User: The target is an anti-sigma factor antagonist from Thermotogota: MLKVNEENGWSIVHMQDELDMSNSNQFKEEVIRVLIENGKTHVALDFSSLEYIDSSGLGTVVSLHKRCKMNGGKLVIFGISQTLLKLFKLTSLDKALNLYEHKEAVFGSGKQ
The starting design is a 70-residue minibinder: MTRFERLDRIARLGVDHPEVRRIIREAAEYWGLEPSIIADPLRKYARALREGDPEQERQRRGLEFLILPP
Where does it sit?

Reply: On a mostly helical face of the target. The structures and binding changes here are a computational model's predictions, not observations. Binder W31 and F65 cover a patch formed by target S55, L58, G59 and V62, while the binder's backbone at E29, Y30 and G32 hydrogen-bonds to target K66 and K69. Binder I37, P41 and R58 lie along target L90 to A96, and binder D40 forms a salt bridge with target K95.

User: Is G32Q/I37Y/P41R likely to make the binder stickier toward the target?

Reply: No, likely far less sticky, so the start remains the parent sequence. The variant has no reliable placement. Larger side chains may crowd the spots where binder I37 meets target K95 and A96 and binder P41 meets target T91 and S92, but no single swap can be blamed.

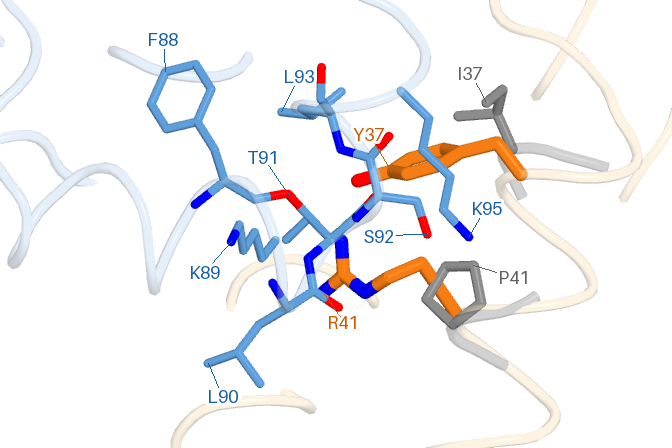
I37Y/P41R laid onto the parent's pose near target T91, S92 and K95, with old side chains gray, new ones orange and target residues blue. The close-ups each come from a single predicted structure, whose polar contacts are dashed; some don't hold up in repeat predictions, and the text doesn't count them.

User: Does F65Q make this a weaker binder?

Reply: Yes, it is predicted to be much weaker, and is dropped. Binder F65 rests against target S55, L58 and G59, whereas with glutamine no dependable pose emerges. A polar amide probably suits this largely nonpolar patch poorly.

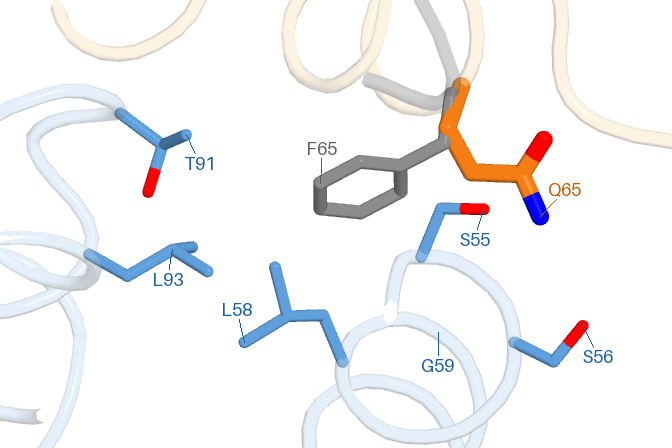
F65Q beside target S55, L58 and G59.

User: I'm worried P41G/G62A might wreck binding. Should I be?

Reply: No, the prediction is enhanced binding, and this becomes the parent sequence. Binder G62 only grazes target T91, but alanine's methyl reaches target L87. Glycine at binder 41 gives up most of proline's contact with target T91 and S92, while binder K44 gains hydrogen bonds to target S92 and the K89 backbone. Removing proline may let the helix settle differently, though either swap could supply the gain.

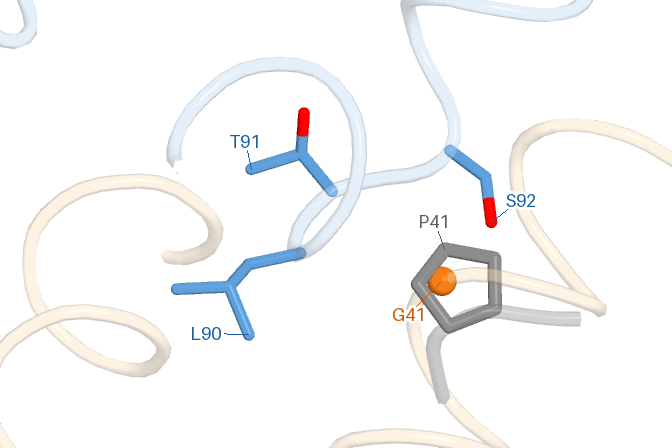
P41G beside target L90, T91 and S92.

User: Would the binder bind better or worse after R58K/Q59D?

Reply: Neither, predicted binding is similar, so the parent sequence stays. Lysine at binder 58 loses arginine's contact with target L87. Aspartate at binder 59 still touches target L90 but lacks glutamine's hydrogen bond to its backbone. Those contacts seem dispensable here.

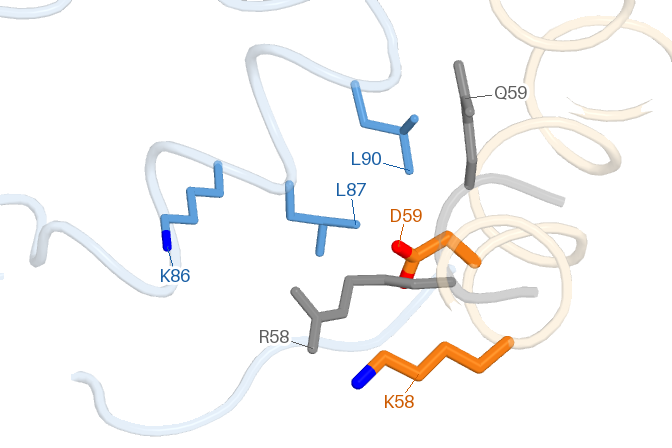
R58K/Q59D near target K86, L87 and L90.

User: Say whether W31T/F65V hurts or helps binding.

Reply: It hurts, by the prediction, and is set aside. Binder T31 keeps target V62 but loses G59, and binder V65 keeps target S55 but loses L58 and G59. Binder L66 picks up target V62, yet the two short side chains probably leave too much of the patch uncovered.

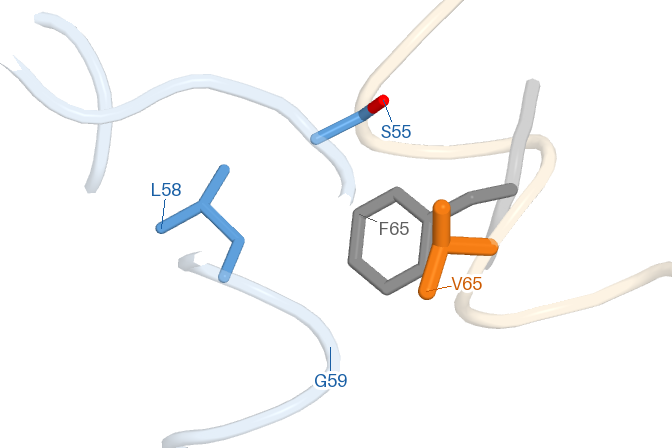
F65V beside target S55, L58 and G59.

User: Is Y30R/W31Y/F65I likely to make the binder stickier?

Reply: No, likely less sticky, so it is not kept. Binder R30 preserves the hydrogen bond to target K66, which uses the backbone. Binder Y31 reaches only target V62, and binder I65 only target S55. Binder E55 newly touches target K86, but thinner coverage around target G59 may outweigh that.

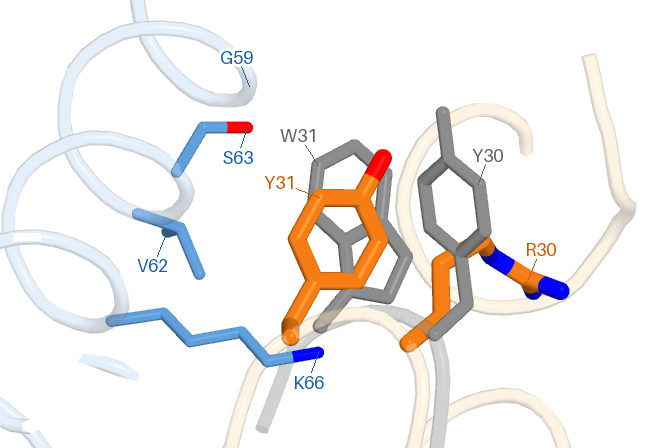
Y30R/W31Y near target G59, V62 and K66.

User: Does Y30F/I37R/L66I weaken binding?

Reply: Yes, the model expects a large loss and cannot place the variant with confidence, so the parent sequence stands. There, binder I37 nestles against target S92, K95 and A96, and binder L66 against target L93. Arginine at 37 would bring positive charge near target K95, a plausible cause, though the other swaps may contribute.

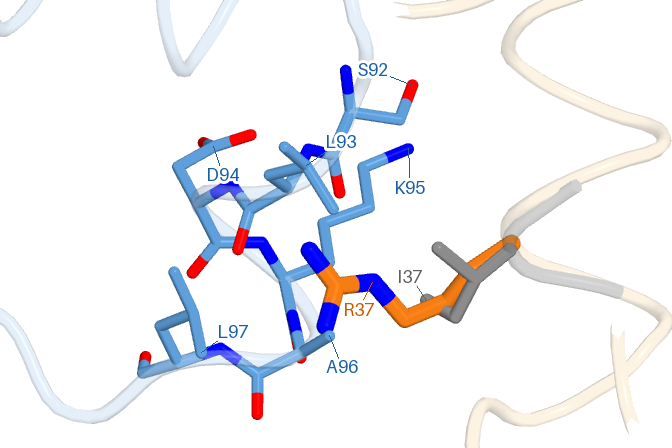
I37R laid onto the parent's pose near target S92, K95 and A96.

User: I'm worried K44E/F65M/L66H might wreck binding. Should I be?

Reply: Yes, binding is predicted to worsen sharply, with no trustworthy pose, and the swaps are dropped. Glutamate at binder 44 would remove a like-charge pairing with target K95, but cannot donate lysine's hydrogen bonds. Methionine replaces the ring at binder 65, and histidine at binder 66 puts a polar group by target L93. Any of these could matter.

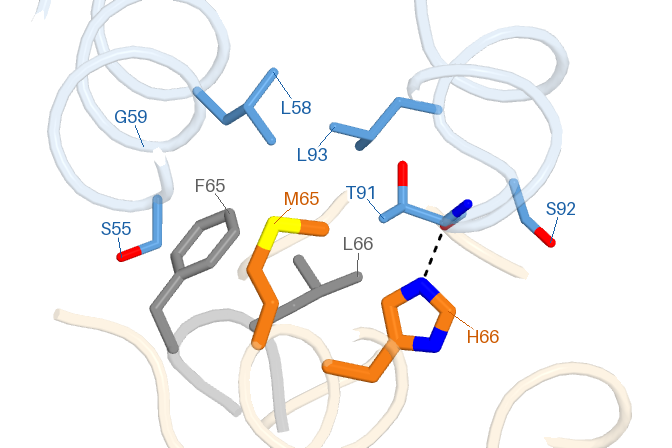
F65M/L66H near target S55, L58 and L93.

User: Better or worse after Y30Q/I37Q?

Reply: Much worse, according to the model, so neither is kept. The pose is too uncertain to read contacts from. Binder Y30 bonds to target K66 through its backbone, which glutamine could also do, so I suspect the loss of binder I37's nonpolar fit against target K95 and A96. That swap is not isolated, however.

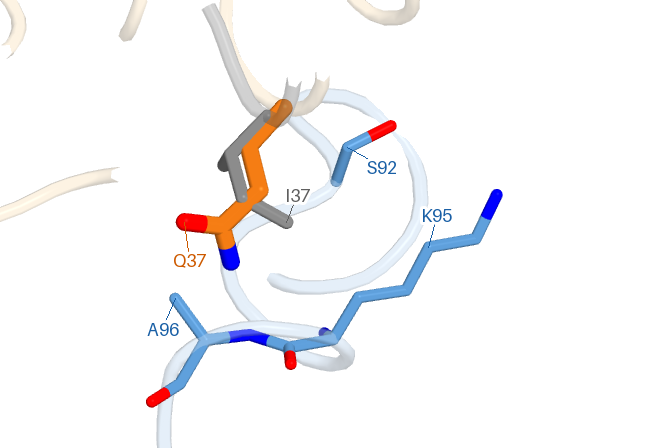
I37Q laid onto the parent's pose near target S92, K95 and A96.

User: Say whether R61L/A62V hurts or helps.

Reply: It is predicted to hurt, and the parent sequence stays. Binder 61 only brushes target S55 either way. Valine at binder 62 adds target L58 and T91 to alanine's contact with L87, but binder F65 slips off target L58 toward S56. The branched side chain may be displacing its neighbor, so extra contact need not mean a better fit.

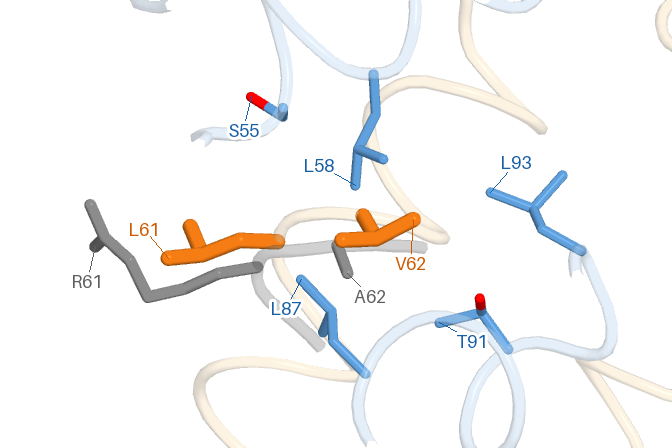
R61L/A62V near target S55, L58, L87 and T91.

User: Is E29Q/W31F/D40Y likely to make it stickier?

Reply: No, likely far less sticky, and it is discarded. No convincing pose emerges. Phenylalanine shrinks the binder's ring over target G59 and V62, and tyrosine removes the charge that binder D40 pairs with target K95. Both seem likelier causes than E29Q, since binder E29 holds target K66 through its backbone.

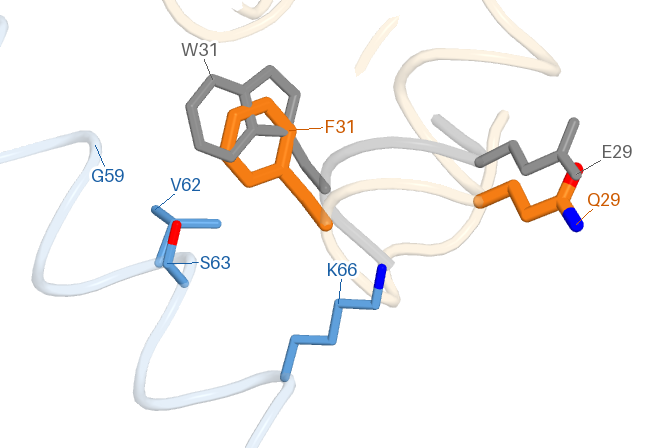
E29Q/W31F near target G59, V62 and K66.

User: Does F65L make this a weaker binder?

Reply: No, a stronger one in the prediction, and it becomes the parent sequence. Binder L65 lies against target S55 and S56, giving up phenylalanine's contacts with target L58 and G59. The contacts alone do not explain the gain. Leucine stays nonpolar, unlike glutamine, and suits a helix better than valine or isoleucine, which may help. It also suggests that losing those contacts is not the whole story in the earlier variants.

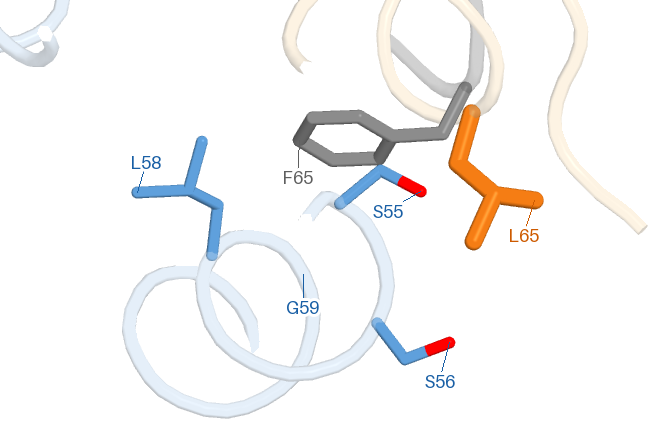
F65L beside target S55, S56, L58 and G59.

User: I'm worried D40L/E55Y/R58S might wreck binding. Should I be?

Reply: Yes, predicted binding worsens, so these are left behind. Binder L40 touches target S92 and K95 but cannot form the salt bridge, and binder K44 loses its hydrogen bond to target S92. Binder Y55 gains contact with target L90, while binder S58 abandons arginine's hold on target T83 and L87. Binder A62 also leaves target L87. The losses probably outweigh the new contact.

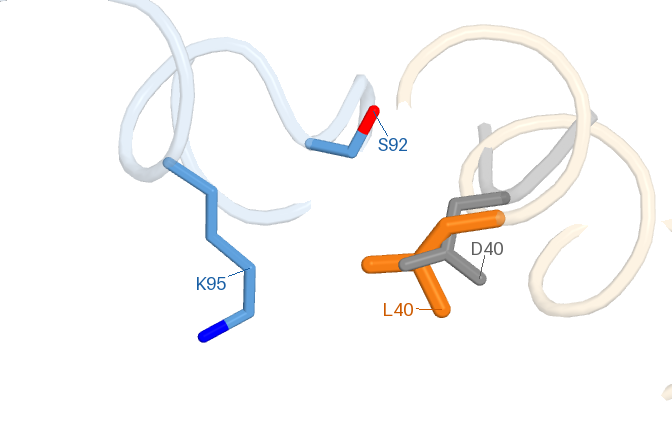
D40L beside target S92 and K95.

User: Would it bind better or worse after D40H alone?

Reply: Far worse, the model predicts, and aspartate stays. Binder H40 still touches target S92 and K95, but the salt bridge disappears, as does binder K44's hydrogen bond to target S92. A new backbone bond from binder G41 to target S92 does not compensate. Leucine shows the same losses, suggesting that the negative charge both holds target K95 and helps position binder K44.

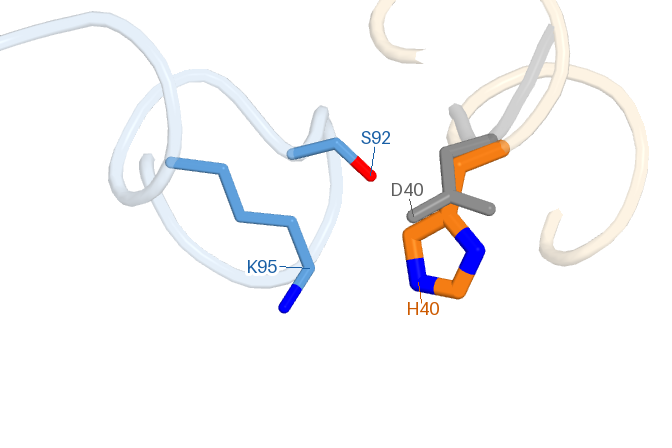
D40H beside target S92 and K95.

User: Say whether F4L/I10A/E55D hurts or helps.

Reply: It helps in the model, and all three swaps enter the parent sequence. Binder E55 only skims target L90, whereas the shorter aspartate forms a salt bridge with target K86. The backbone at binder A62 and L65 also gains hydrogen bonds to target S55. The salt bridge is an appealing explanation, but binder 4 and 10, despite making no lasting target contact, could act through the fold.

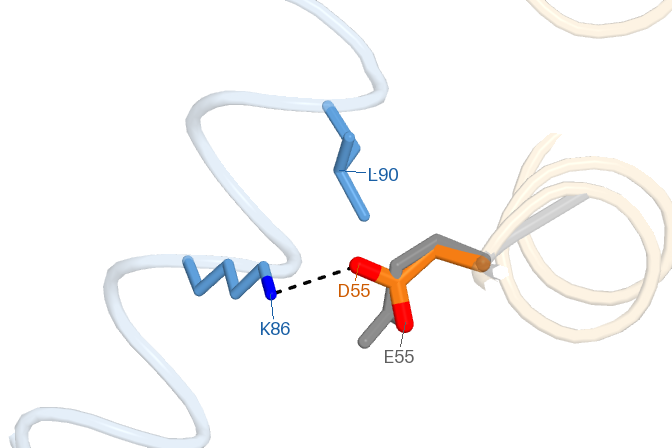
E55D near target K86 and L90.

User: Is L33F likely to make the binder stickier?

Reply: No, likely much less sticky, so leucine stays. In its loop, binder L33 touches target V62, and phenylalanine reaches target H65 and A96 as well. But binder W31 shifts from target G59 to S63, and binder A62 loses target S55 and L87. The larger ring seems to lever the binder out of its seat.

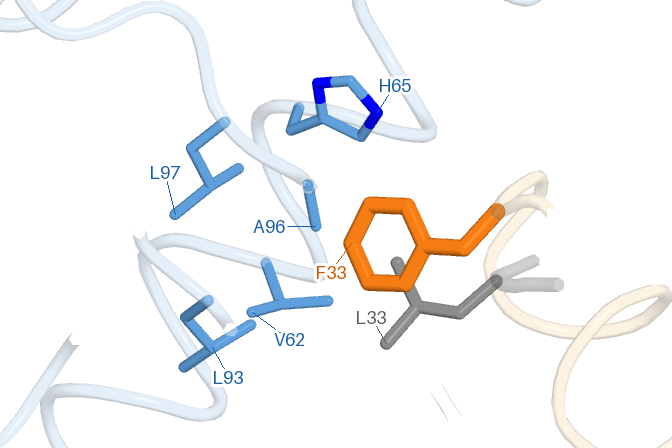
L33F near target V62, H65 and A96.

User: Does A62W/L65H/L66Y weaken binding?

Reply: Yes, greatly, by the prediction, and it is not carried forward. Binder W62 spreads across target I53, D54, S55, L58 and L87. Binder H65 hydrogen-bonds to the backbone of target S55, and binder Y66 to that of target T91. These added contacts do not explain the loss, though crowding or partly buried polar groups might.

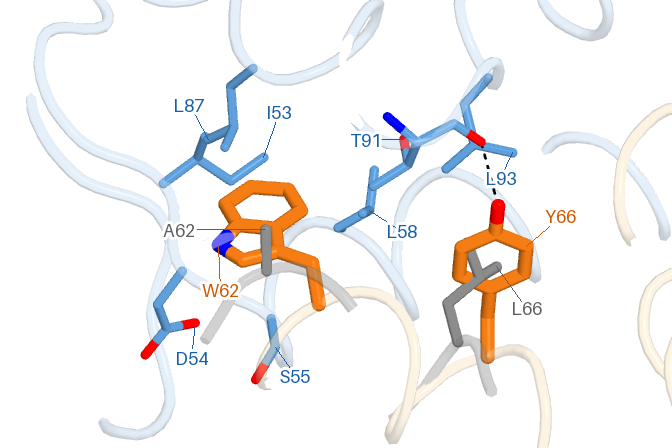
A62W/L66Y near target S55, L58, L87, T91 and L93.

User: I'm worried E64K might wreck binding. Should I be?

Reply: No, it is expected to leave binding about the same, and the parent sequence is retained. Binder 64 hardly reaches target S55 with either charge. The backbone bonds from binder A62 and L65 to target S55 vanish, so they probably contribute little.

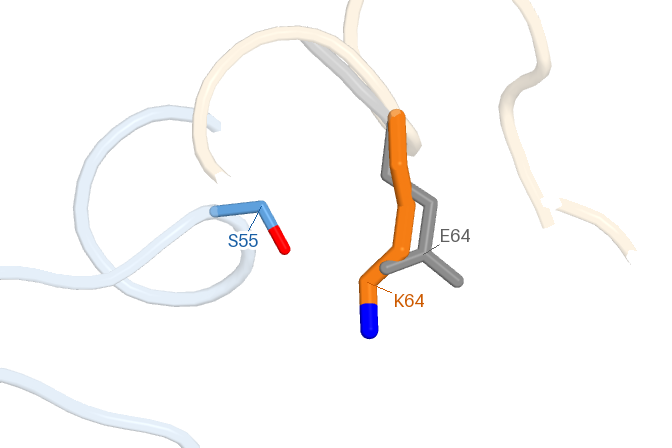
E64K near target S55.

User: Better or worse after R61L/L65A?

Reply: Worse, the prediction says, so it is dropped. Binder 61 stays at the fringe, while alanine at binder 65 scarcely reaches target S55, and both backbone bonds to that serine go. Lost leucine packing is a plausible cause, but R61L appears in both this and an earlier weaker variant, so it may share the blame.

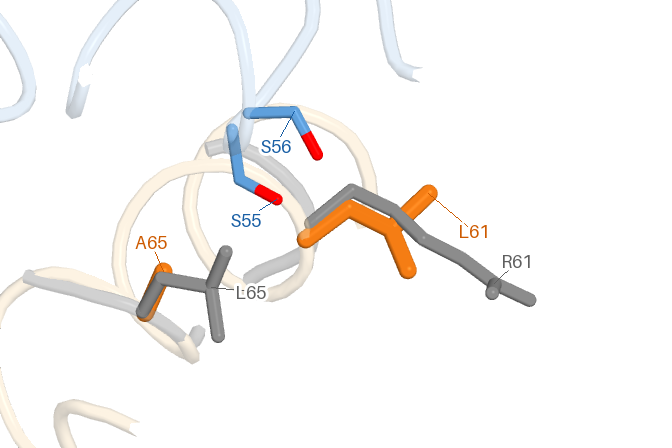
R61L/L65A near target S55 and S56.

User: Which design comes out best overall?

Reply: The one carrying F4L/I10A/P41G/E55D/G62A/F65L, predicted to bind far better than the start, with a confidently modelled interface: MTRLERLDRAARLGVDHPEVRRIIREAAEYWGLEPSIIADGLRKYARALREGDPDQERQRRALELLILPP

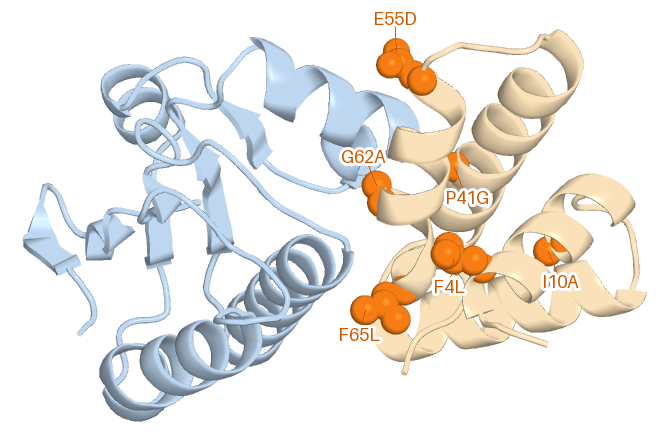
The final complex, with the target pale blue, the binder pale orange and side chains that differ from the start as orange spheres.

User: So what does this target want from a binder?

Reply: The predictions favor a snug nonpolar center with acids facing the target's lysines. Single swaps give the clearest evidence: leucine at binder 65 against target S55, leucine at binder 33 against target V62, and aspartate at binder 40 paired with target K95.

Combined swaps suggest, less firmly, keeping binder W31 over target G59 and V62, binder I37 against target K95 and A96, and binder L66 on target L93. They also favor a small alanine at binder 62 by target L87, glycine at binder 41 with K44 bonding to target S92, and aspartate at binder 55 for target K86. Binder 64 tolerates a charge reversal, and binder 58 and 59 show some freedom.

The things to avoid are removing the charge at binder 40, putting polar side chains at binder 37, 65 or 66, and adding bulk at binder 33 or 62, where extra contacts come with weaker predicted binding.